# Nanobody variants against a bacterial response regulatory domain-containing protein

Target sequence: MNIWIVEDDAGYRRNLRMSLELEDGIAVGRVFPSCVEFFEALGEETPPDVVLMDLGLPGMNGIEAIRKLSSETPELKVMVLTVFKEKRNVREAMNAGAAGYLLKESDGPEIIKALQEVFAGVSD

Starting nanobody, numbered sequentially along the chain: QVQLVESGGGLVQAGGSLRLSCTASGRTSDLIVMAWFRQAPGKERDRVSAISEDGSSTWYHDSVKGRFTISRDNAKNTVYLQMNSLKPEDTAVYYCAAIDISSGLYVTNYDYWGQGTQVTVSS

This is the structural model for those sequences.
Amino acid sequence: MNIWIVEDDAGYRRNLRMSLELEDGIAVGRVFPSCVEFFEALGEETPPDVVLMDLGLPGMNGIEAIRKLSSETPELKVMVLTVFKEKRNVREAMNAGAAGYLLKESDGPEIIKALQEVFAGVSD
Amino acid sequence: QVQLVESGGGLVQAGGSLRLSCTASGRTSDLIVMAWFRQAPGKERDRVSAISEDGSSTWYHDSVKGRFTISRDNAKNTVYLQMNSLKPEDTAVYYCAAIDISSGLYVTNYDYWGQGTQVTVSS
Repeated sequence: MNIWIVEDDAGYRRNLRMSLELEDGIAVGRVFPSCVEFFEALGEETPPDVVLMDLGLPGMNGIEAIRKLSSETPELKVMVLTVFKEKRNVREAMNAGAAGYLLKESDGPEIIKALQEVFAGVSD
Repeated sequence: QVQLVESGGGLVQAGGSLRLSCTASGRTSDLIVMAWFRQAPGKERDRVSAISEDGSSTWYHDSVKGRFTISRDNAKNTVYLQMNSLKPEDTAVYYCAAIDISSGLYVTNYDYWGQGTQVTVSS
């Protein structure tokens, strides 16, 4: 499973990458500080299996980014990883086409499990 | 408790059309994204189409784009799948599914599933 990360906090981004790469079968191919750089790379490279996307990015709103991906790259699965704990944010992200929603307070094992569920598309 | 009930399946010749319906009952206020999945014998279940809560966003699997149209009528708590230009490879059990956000902020799967309706496309 190849993952891209869109997260503006360099420290969190680095720690998240290290945590995910401990799991056999997960590789973090690219990390981006912004949606601009992410969309540029997406237009030039083979897409990942899953994008971990923060909603609190500078510039383009994360929800707007999810809508754009759902319209233009519907096969790409977007998993939200964010500090926003309100039901309204979950509703808005999922309605925009996110494949999953997770809080940054989640530990590494929980994030890995969520990625595996989103990637497999397993129902139950 | 939420129940999803599919209807409208059946036998149809290749090139024909069917319209599936899925009606939600129970506590439906926090059902948001609804989707159609299909499963052919011996195959994994695949998402065919999905629709946002207000119907403003839709998604289609590439194999059905231009042939299938998803819509919903929230006054009736019903989601539809109009299936045109049917092919034998569309033969499957079709399941309605819904994402429910009433109990949590952690979402990775659909929470409710219908019992399924058989669609058979003869050559």

All structures and binding outcomes here come from computation, not experiment.

## Variant 1

Changing binder Glu53 to Pro and Leu105 to Met leaves predicted binding about the same. Pro53 trades a salt bridge to target Arg91 and hydrogen bonding to target Asn95 for broader packing, while Met105 loses target Lys85 and Lys87. The pose shifts, and binder Asp54 and Ser56 take up hydrogen bonding to Asn95, perhaps compensating. The starting design remains the reference.

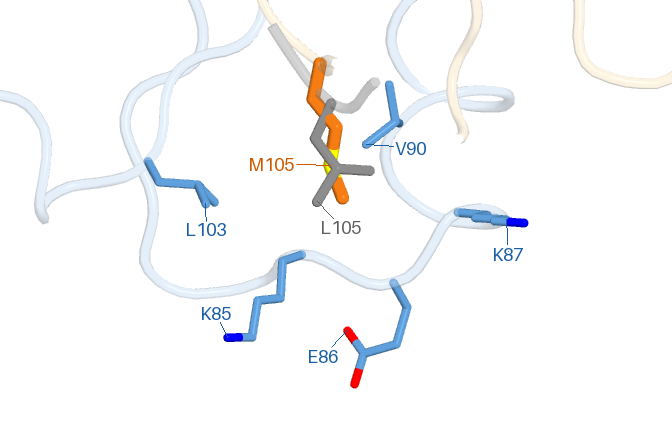
Leu105 to Met, with the old side chain gray, the new one orange, and target residues including Lys85, Lys87 and Val90 blue. In every panel, a dashed line is a polar contact in that particular model; the text goes by what most predictions agree on, which may be fewer bonds.

## Variant 2

Relative to the reference, Val107 to Ile hardly alters the modelled association. The larger side chain exchanges packing against target Tyr101 for Val90 and keeps target Met94. The backbone hydrogen bond to Tyr101 survives, so the trade appears even. The change is not kept.

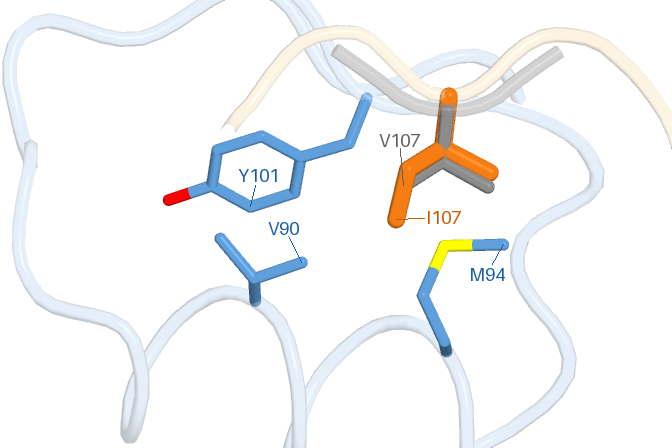
Val107 to Ile beside target Val90, Met94 and Tyr101.

## Variant 3

With Asn109 to Gly, the predicted interaction benefits. Asn109 rests against target Ser123, whereas glycine only grazes target Ala99 and Ser123. These contacts do not explain the gain, though glycine may let the binder's CDR3 loop settle more easily. This becomes the reference.

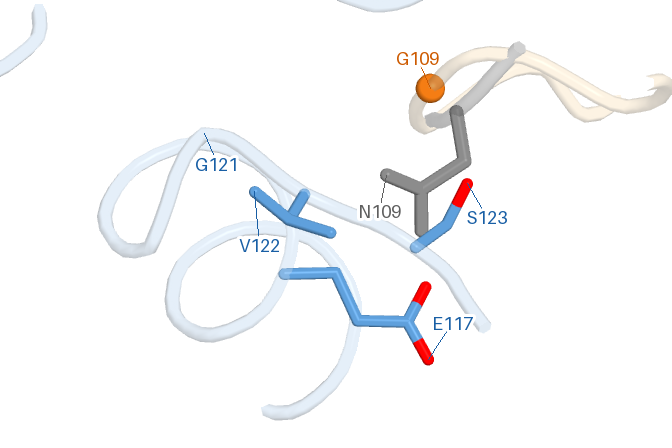
Asn109 to Gly near target Glu117, Val122 and Ser123.

## Variant 4

After Ser57 to Asp, the binder shows a gain in predicted affinity. This CDR2 position goes from brushing target Asn95 to sitting against it. Binder Arg47 gains a hydrogen bond to the backbone of target Met94, while binder Asp30 loses its salt bridges to target Lys87 and Arg91. Better seating around Asn95 may outweigh that loss. Asp57 joins Gly109 in the reference.

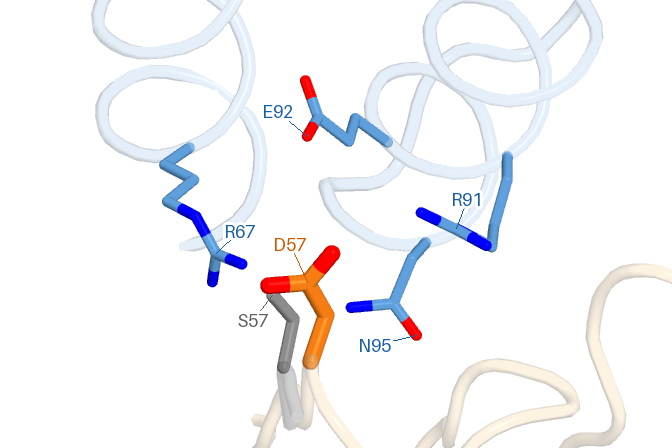
Ser57 to Asp near target Arg67, Arg91 and Asn95, with the old binder laid onto the new pose.

## Variant 5

Tyr110 to Val makes predicted binding far worse. Tyrosine only skims target Met94, and valine only skims target Ser123 and Asp124. The pose shifts, however, and binder Ile32 loses target Lys87 and Val90. The aromatic ring may support the shape of CDR3. Tyr110 stays.

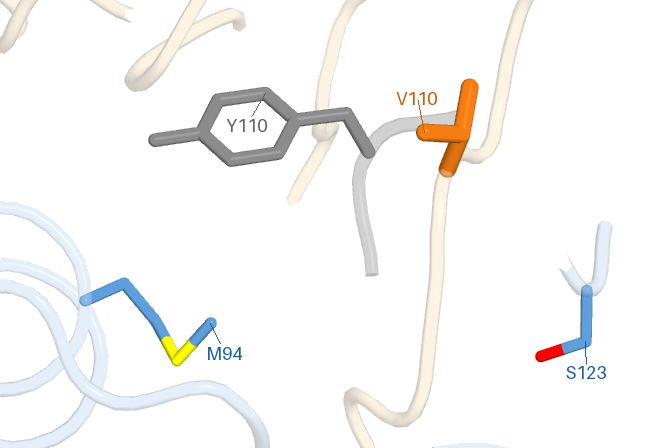
Tyr110 to Val with target Met94 and Ser123.

## Variant 6

Compared with the reference, Trp59 to Gly plus Asp111 to Tyr weakens the modelled association. Glycine gives up tryptophan's packing and hydrogen bonds at target Ser70 and Ala96. Binder position 111 has no steady target contact either way, so losing the large ring is the likelier cause, though it is not isolated. Both changes are dropped.

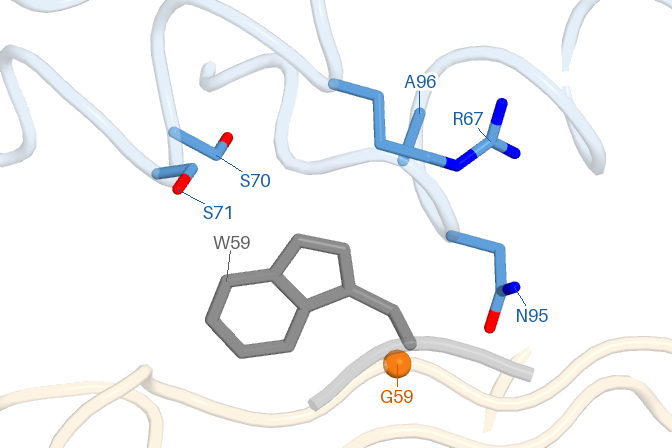
Trp59 to Gly near target Ser70, Asn95 and Ala96.

## Variant 7

With Ile99 to Tyr and Asp111 to Glu, the computed interaction suffers greatly. Ile99 in CDR3 lies against target Met94, while tyrosine meets target Val90 instead. Binder Trp59 also loses its hydrogen bond to target Ser70. The ring may crowd this hydrophobic patch, but Glu111 could contribute despite lacking steady target contact. Neither is kept.

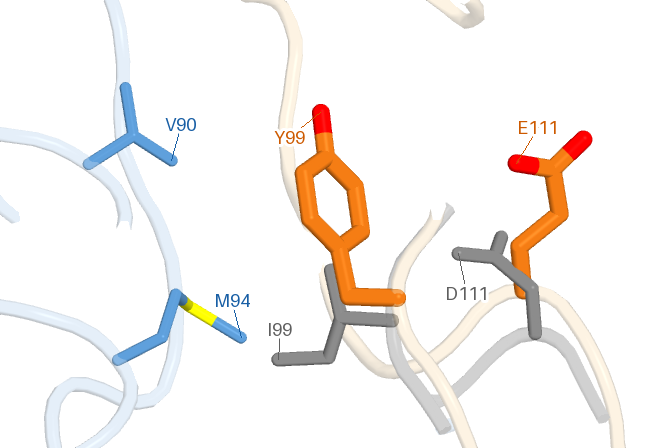
Ile99 to Tyr and Asp111 to Glu, with target Val90 and Met94.

## Variant 8

After Asp57 to Tyr, the binder is expected to lose affinity. Tyrosine leaves target Asn95 for Ser70, Ala96 and Gly97. The pose shifts, and binder Ile32 comes away from target Lys87, Val90 and Arg91, suggesting that the new contacts cost a better fit along that helix. Asp57 stays.

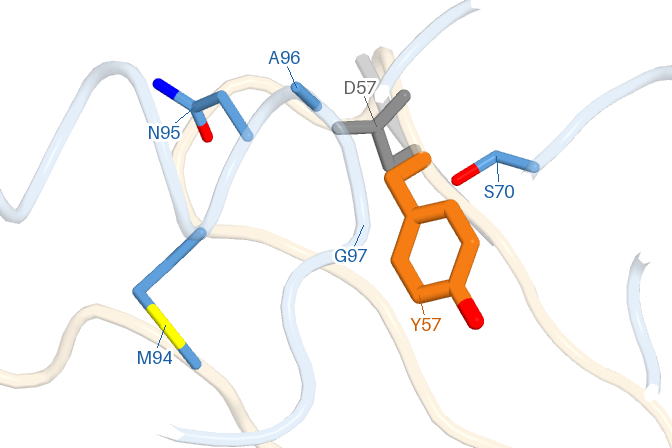
Asp57 to Tyr near target Ser70, Asn95, Ala96 and Gly97, with the old binder superposed on the new pose.

## Variant 9

Ile51 to Val with Ser56 to Thr makes little difference to predicted binding. Binder position 51 hydrogen bonds to target Asn95 through its own backbone, which valine does too, and position 56 has no stable target contact before or after. The reference stands.

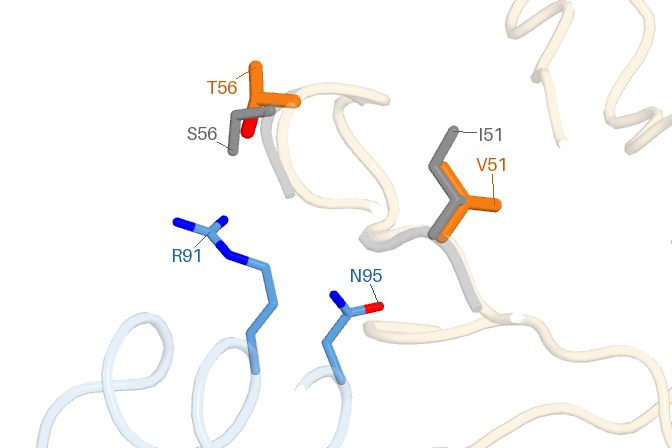
Ile51 to Val and Ser56 to Thr, with target Arg91 and Asn95.

## Variant 10

Relative to the reference, Trp59 to Ile plus Tyr110 to Asp sharply weakens the predicted association. The variant cannot be placed reliably, so its contacts are unknown. It lacks both the ring that meets target Ser70 and Ala96 and the ring that may support CDR3, and their effects cannot be separated. Both changes are dropped.

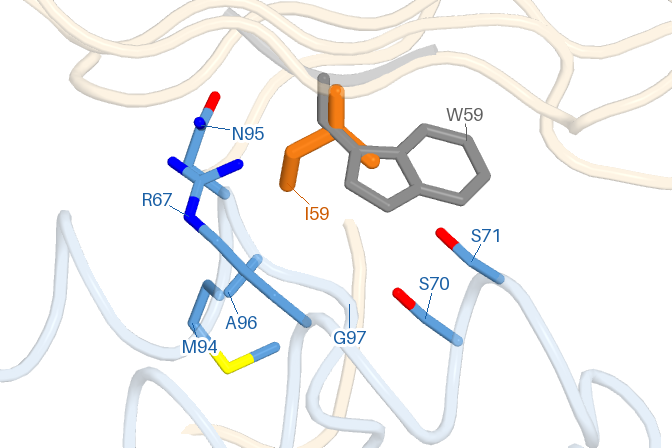
Trp59 to Ile near target Ser70 and Ala96, with the variant laid onto the earlier design's pose.

## Variant 11

With Glu53 to Tyr and Asp54 to Gln, the modelled interaction suffers. Binder Glu53 forms salt bridges with target Lys87 and Arg91, and binder Asp54 also pairs with Arg91. Tyr53 finds no lasting contact, and Gln54 offers Arg91 only a backbone hydrogen bond. Removing negative charge opposite this basic patch probably explains the loss. Both acids stay.

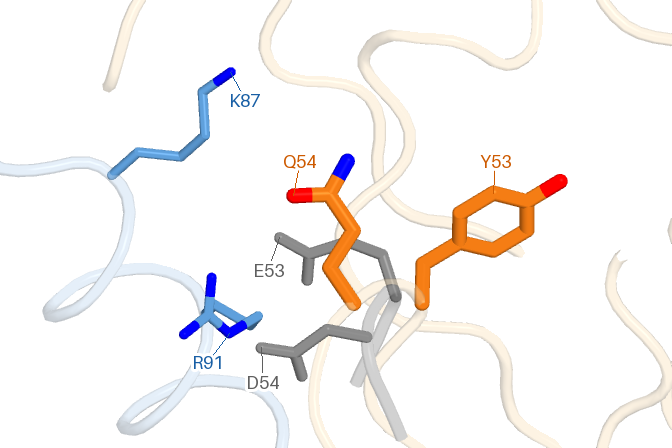
Glu53 to Tyr and Asp54 to Gln, with target Lys87 and Arg91.

## Variant 12

After Asp57 to Gly, predicted affinity falls. Glycine loses target Asn95 and the pose shifts. Binder Asp30 regains its salt bridges while binder Ile32 leaves target Lys87 and Val90, resembling the arrangement with Ser57. The aspartate may help hold the better pose, and it stays.

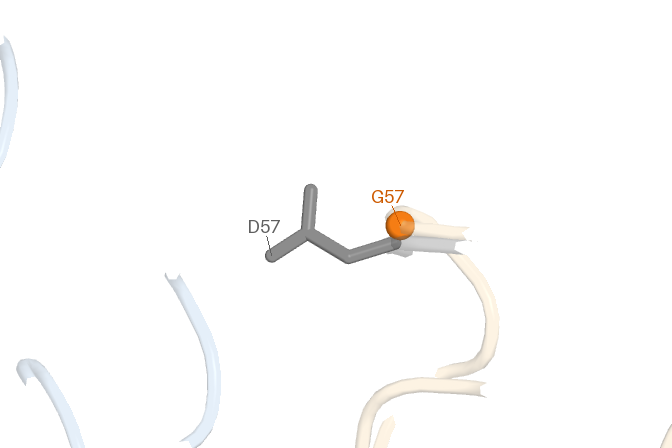
Asp57 to Gly, with the old binder laid onto the new pose and no target residue close enough to draw.

## Variant 13

Thr108 to Ser makes computed binding worse. Serine keeps the hydrogen bond to target Glu117 but, lacking threonine's methyl group, loses target Ala114 and Val118. Nonpolar contact with this helix appears to matter. The change is dropped.

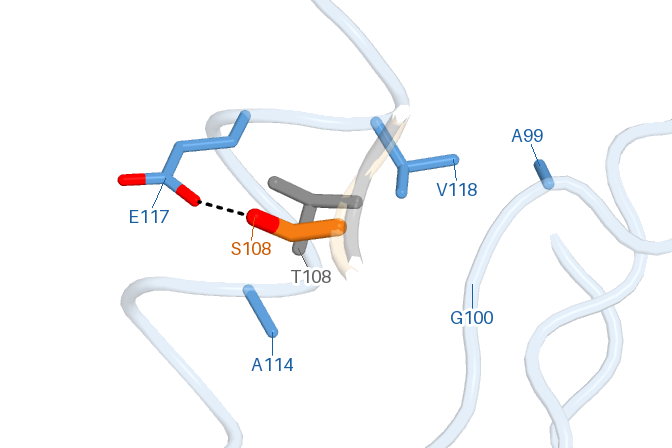
Thr108 to Ser beside target Ala114, Glu117 and Val118.

## Variant 14

Against the reference, Tyr106 to Asn with Thr108 to Ile strengthens the predicted association. Asn106 stays against target Leu102, but hydrogen bonding moves from target Glu117 and the Ala114 backbone to target Ser106 and the Leu103 backbone. Ile108 gives up Glu117 and covers target Ala114, Val118 and Ser123. Binder Gly109 also gains a backbone hydrogen bond with target Ala99. CDR3 may fit more closely, although neither change can be credited alone. Both enter the reference.

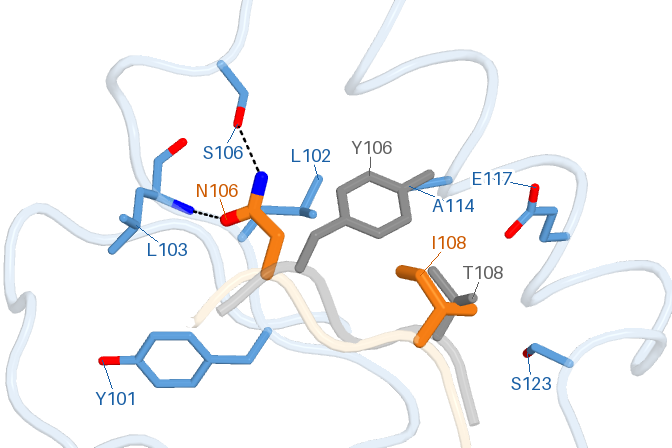
Tyr106 to Asn and Thr108 to Ile, with target Leu102, Leu103, Ser106 and Ala114.

## Variant 15

With Asp57 to Gly and Ile108 to Ser, the predicted interaction suffers. Gly57 keeps a backbone hydrogen bond to target Asn95 but loses the packing there. Ser108 hydrogen bonds to target Glu117 but no longer reaches target Val118 or Ser123. Either smaller residue could contribute, and neither is kept.

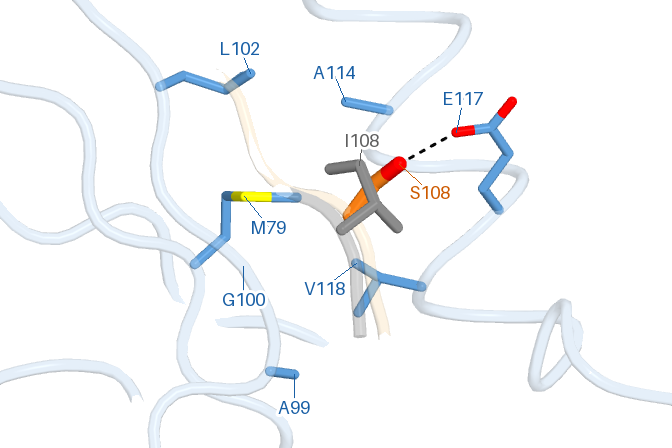
Ile108 to Ser near target Ala114, Glu117 and Val118.

## Variant 16

After Asp57 to Gly alone, the binder shows a loss in expected affinity. Glycine merely brushes target Asn95, and binder Ile108 and Tyr110 lose contacts with target Ser123. This suggests that Asp57 helps seat distant parts of the interface too. The reference stands.

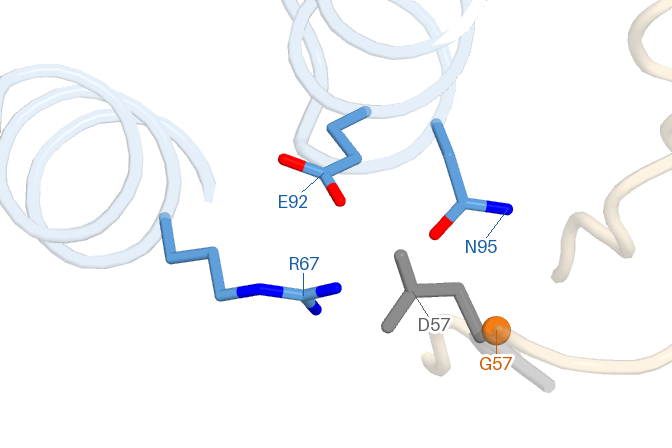
Asp57 to Gly with target Arg67, Glu92 and Asn95.

## Final design

The best design is variant 14, predicted to bind far better than the start. It carries Ser57 to Asp, Tyr106 to Asn, Thr108 to Ile and Asn109 to Gly.

Final sequence: QVQLVESGGGLVQAGGSLRLSCTASGRTSDLIVMAWFRQAPGKERDRVSAISEDGSDTWYHDSVKGRFTISRDNAKNTVYLQMNSLKPEDTAVYYCAAIDISSGLNVIGYDYWGQGTQVTVSS

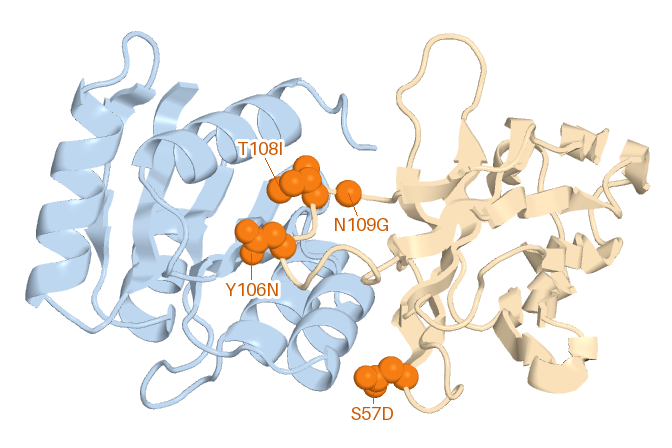
The final complex, with the target pale blue, the binder pale orange and side chains that differ from the start as orange spheres.

## What this target wants

Along the target helix from Lys87 to Asn95, the predictions favor acidic and aliphatic partners. Binder Glu53 and Asp54 meet its basic patch, and binder Asp57 outperforms serine, tyrosine and glycine beside target Asn95. Binder Ile32, Ile99, Leu105 and Val107 cover target Val90 and Met94.

In CDR3, the predictions favor Asn106 together with nonpolar Ile108, followed by Gly109 and aromatic Tyr110. The backbones of binder residues 107, 109 and 110 hydrogen bond to target Tyr101, Ala99 and Ser123, respectively.

The modelled outcomes argue against serine at binder position 108 and valine at 110. On the less direct evidence of paired changes, they also discourage removing binder Trp59, neutralizing positions 53 and 54, or placing tyrosine at 99.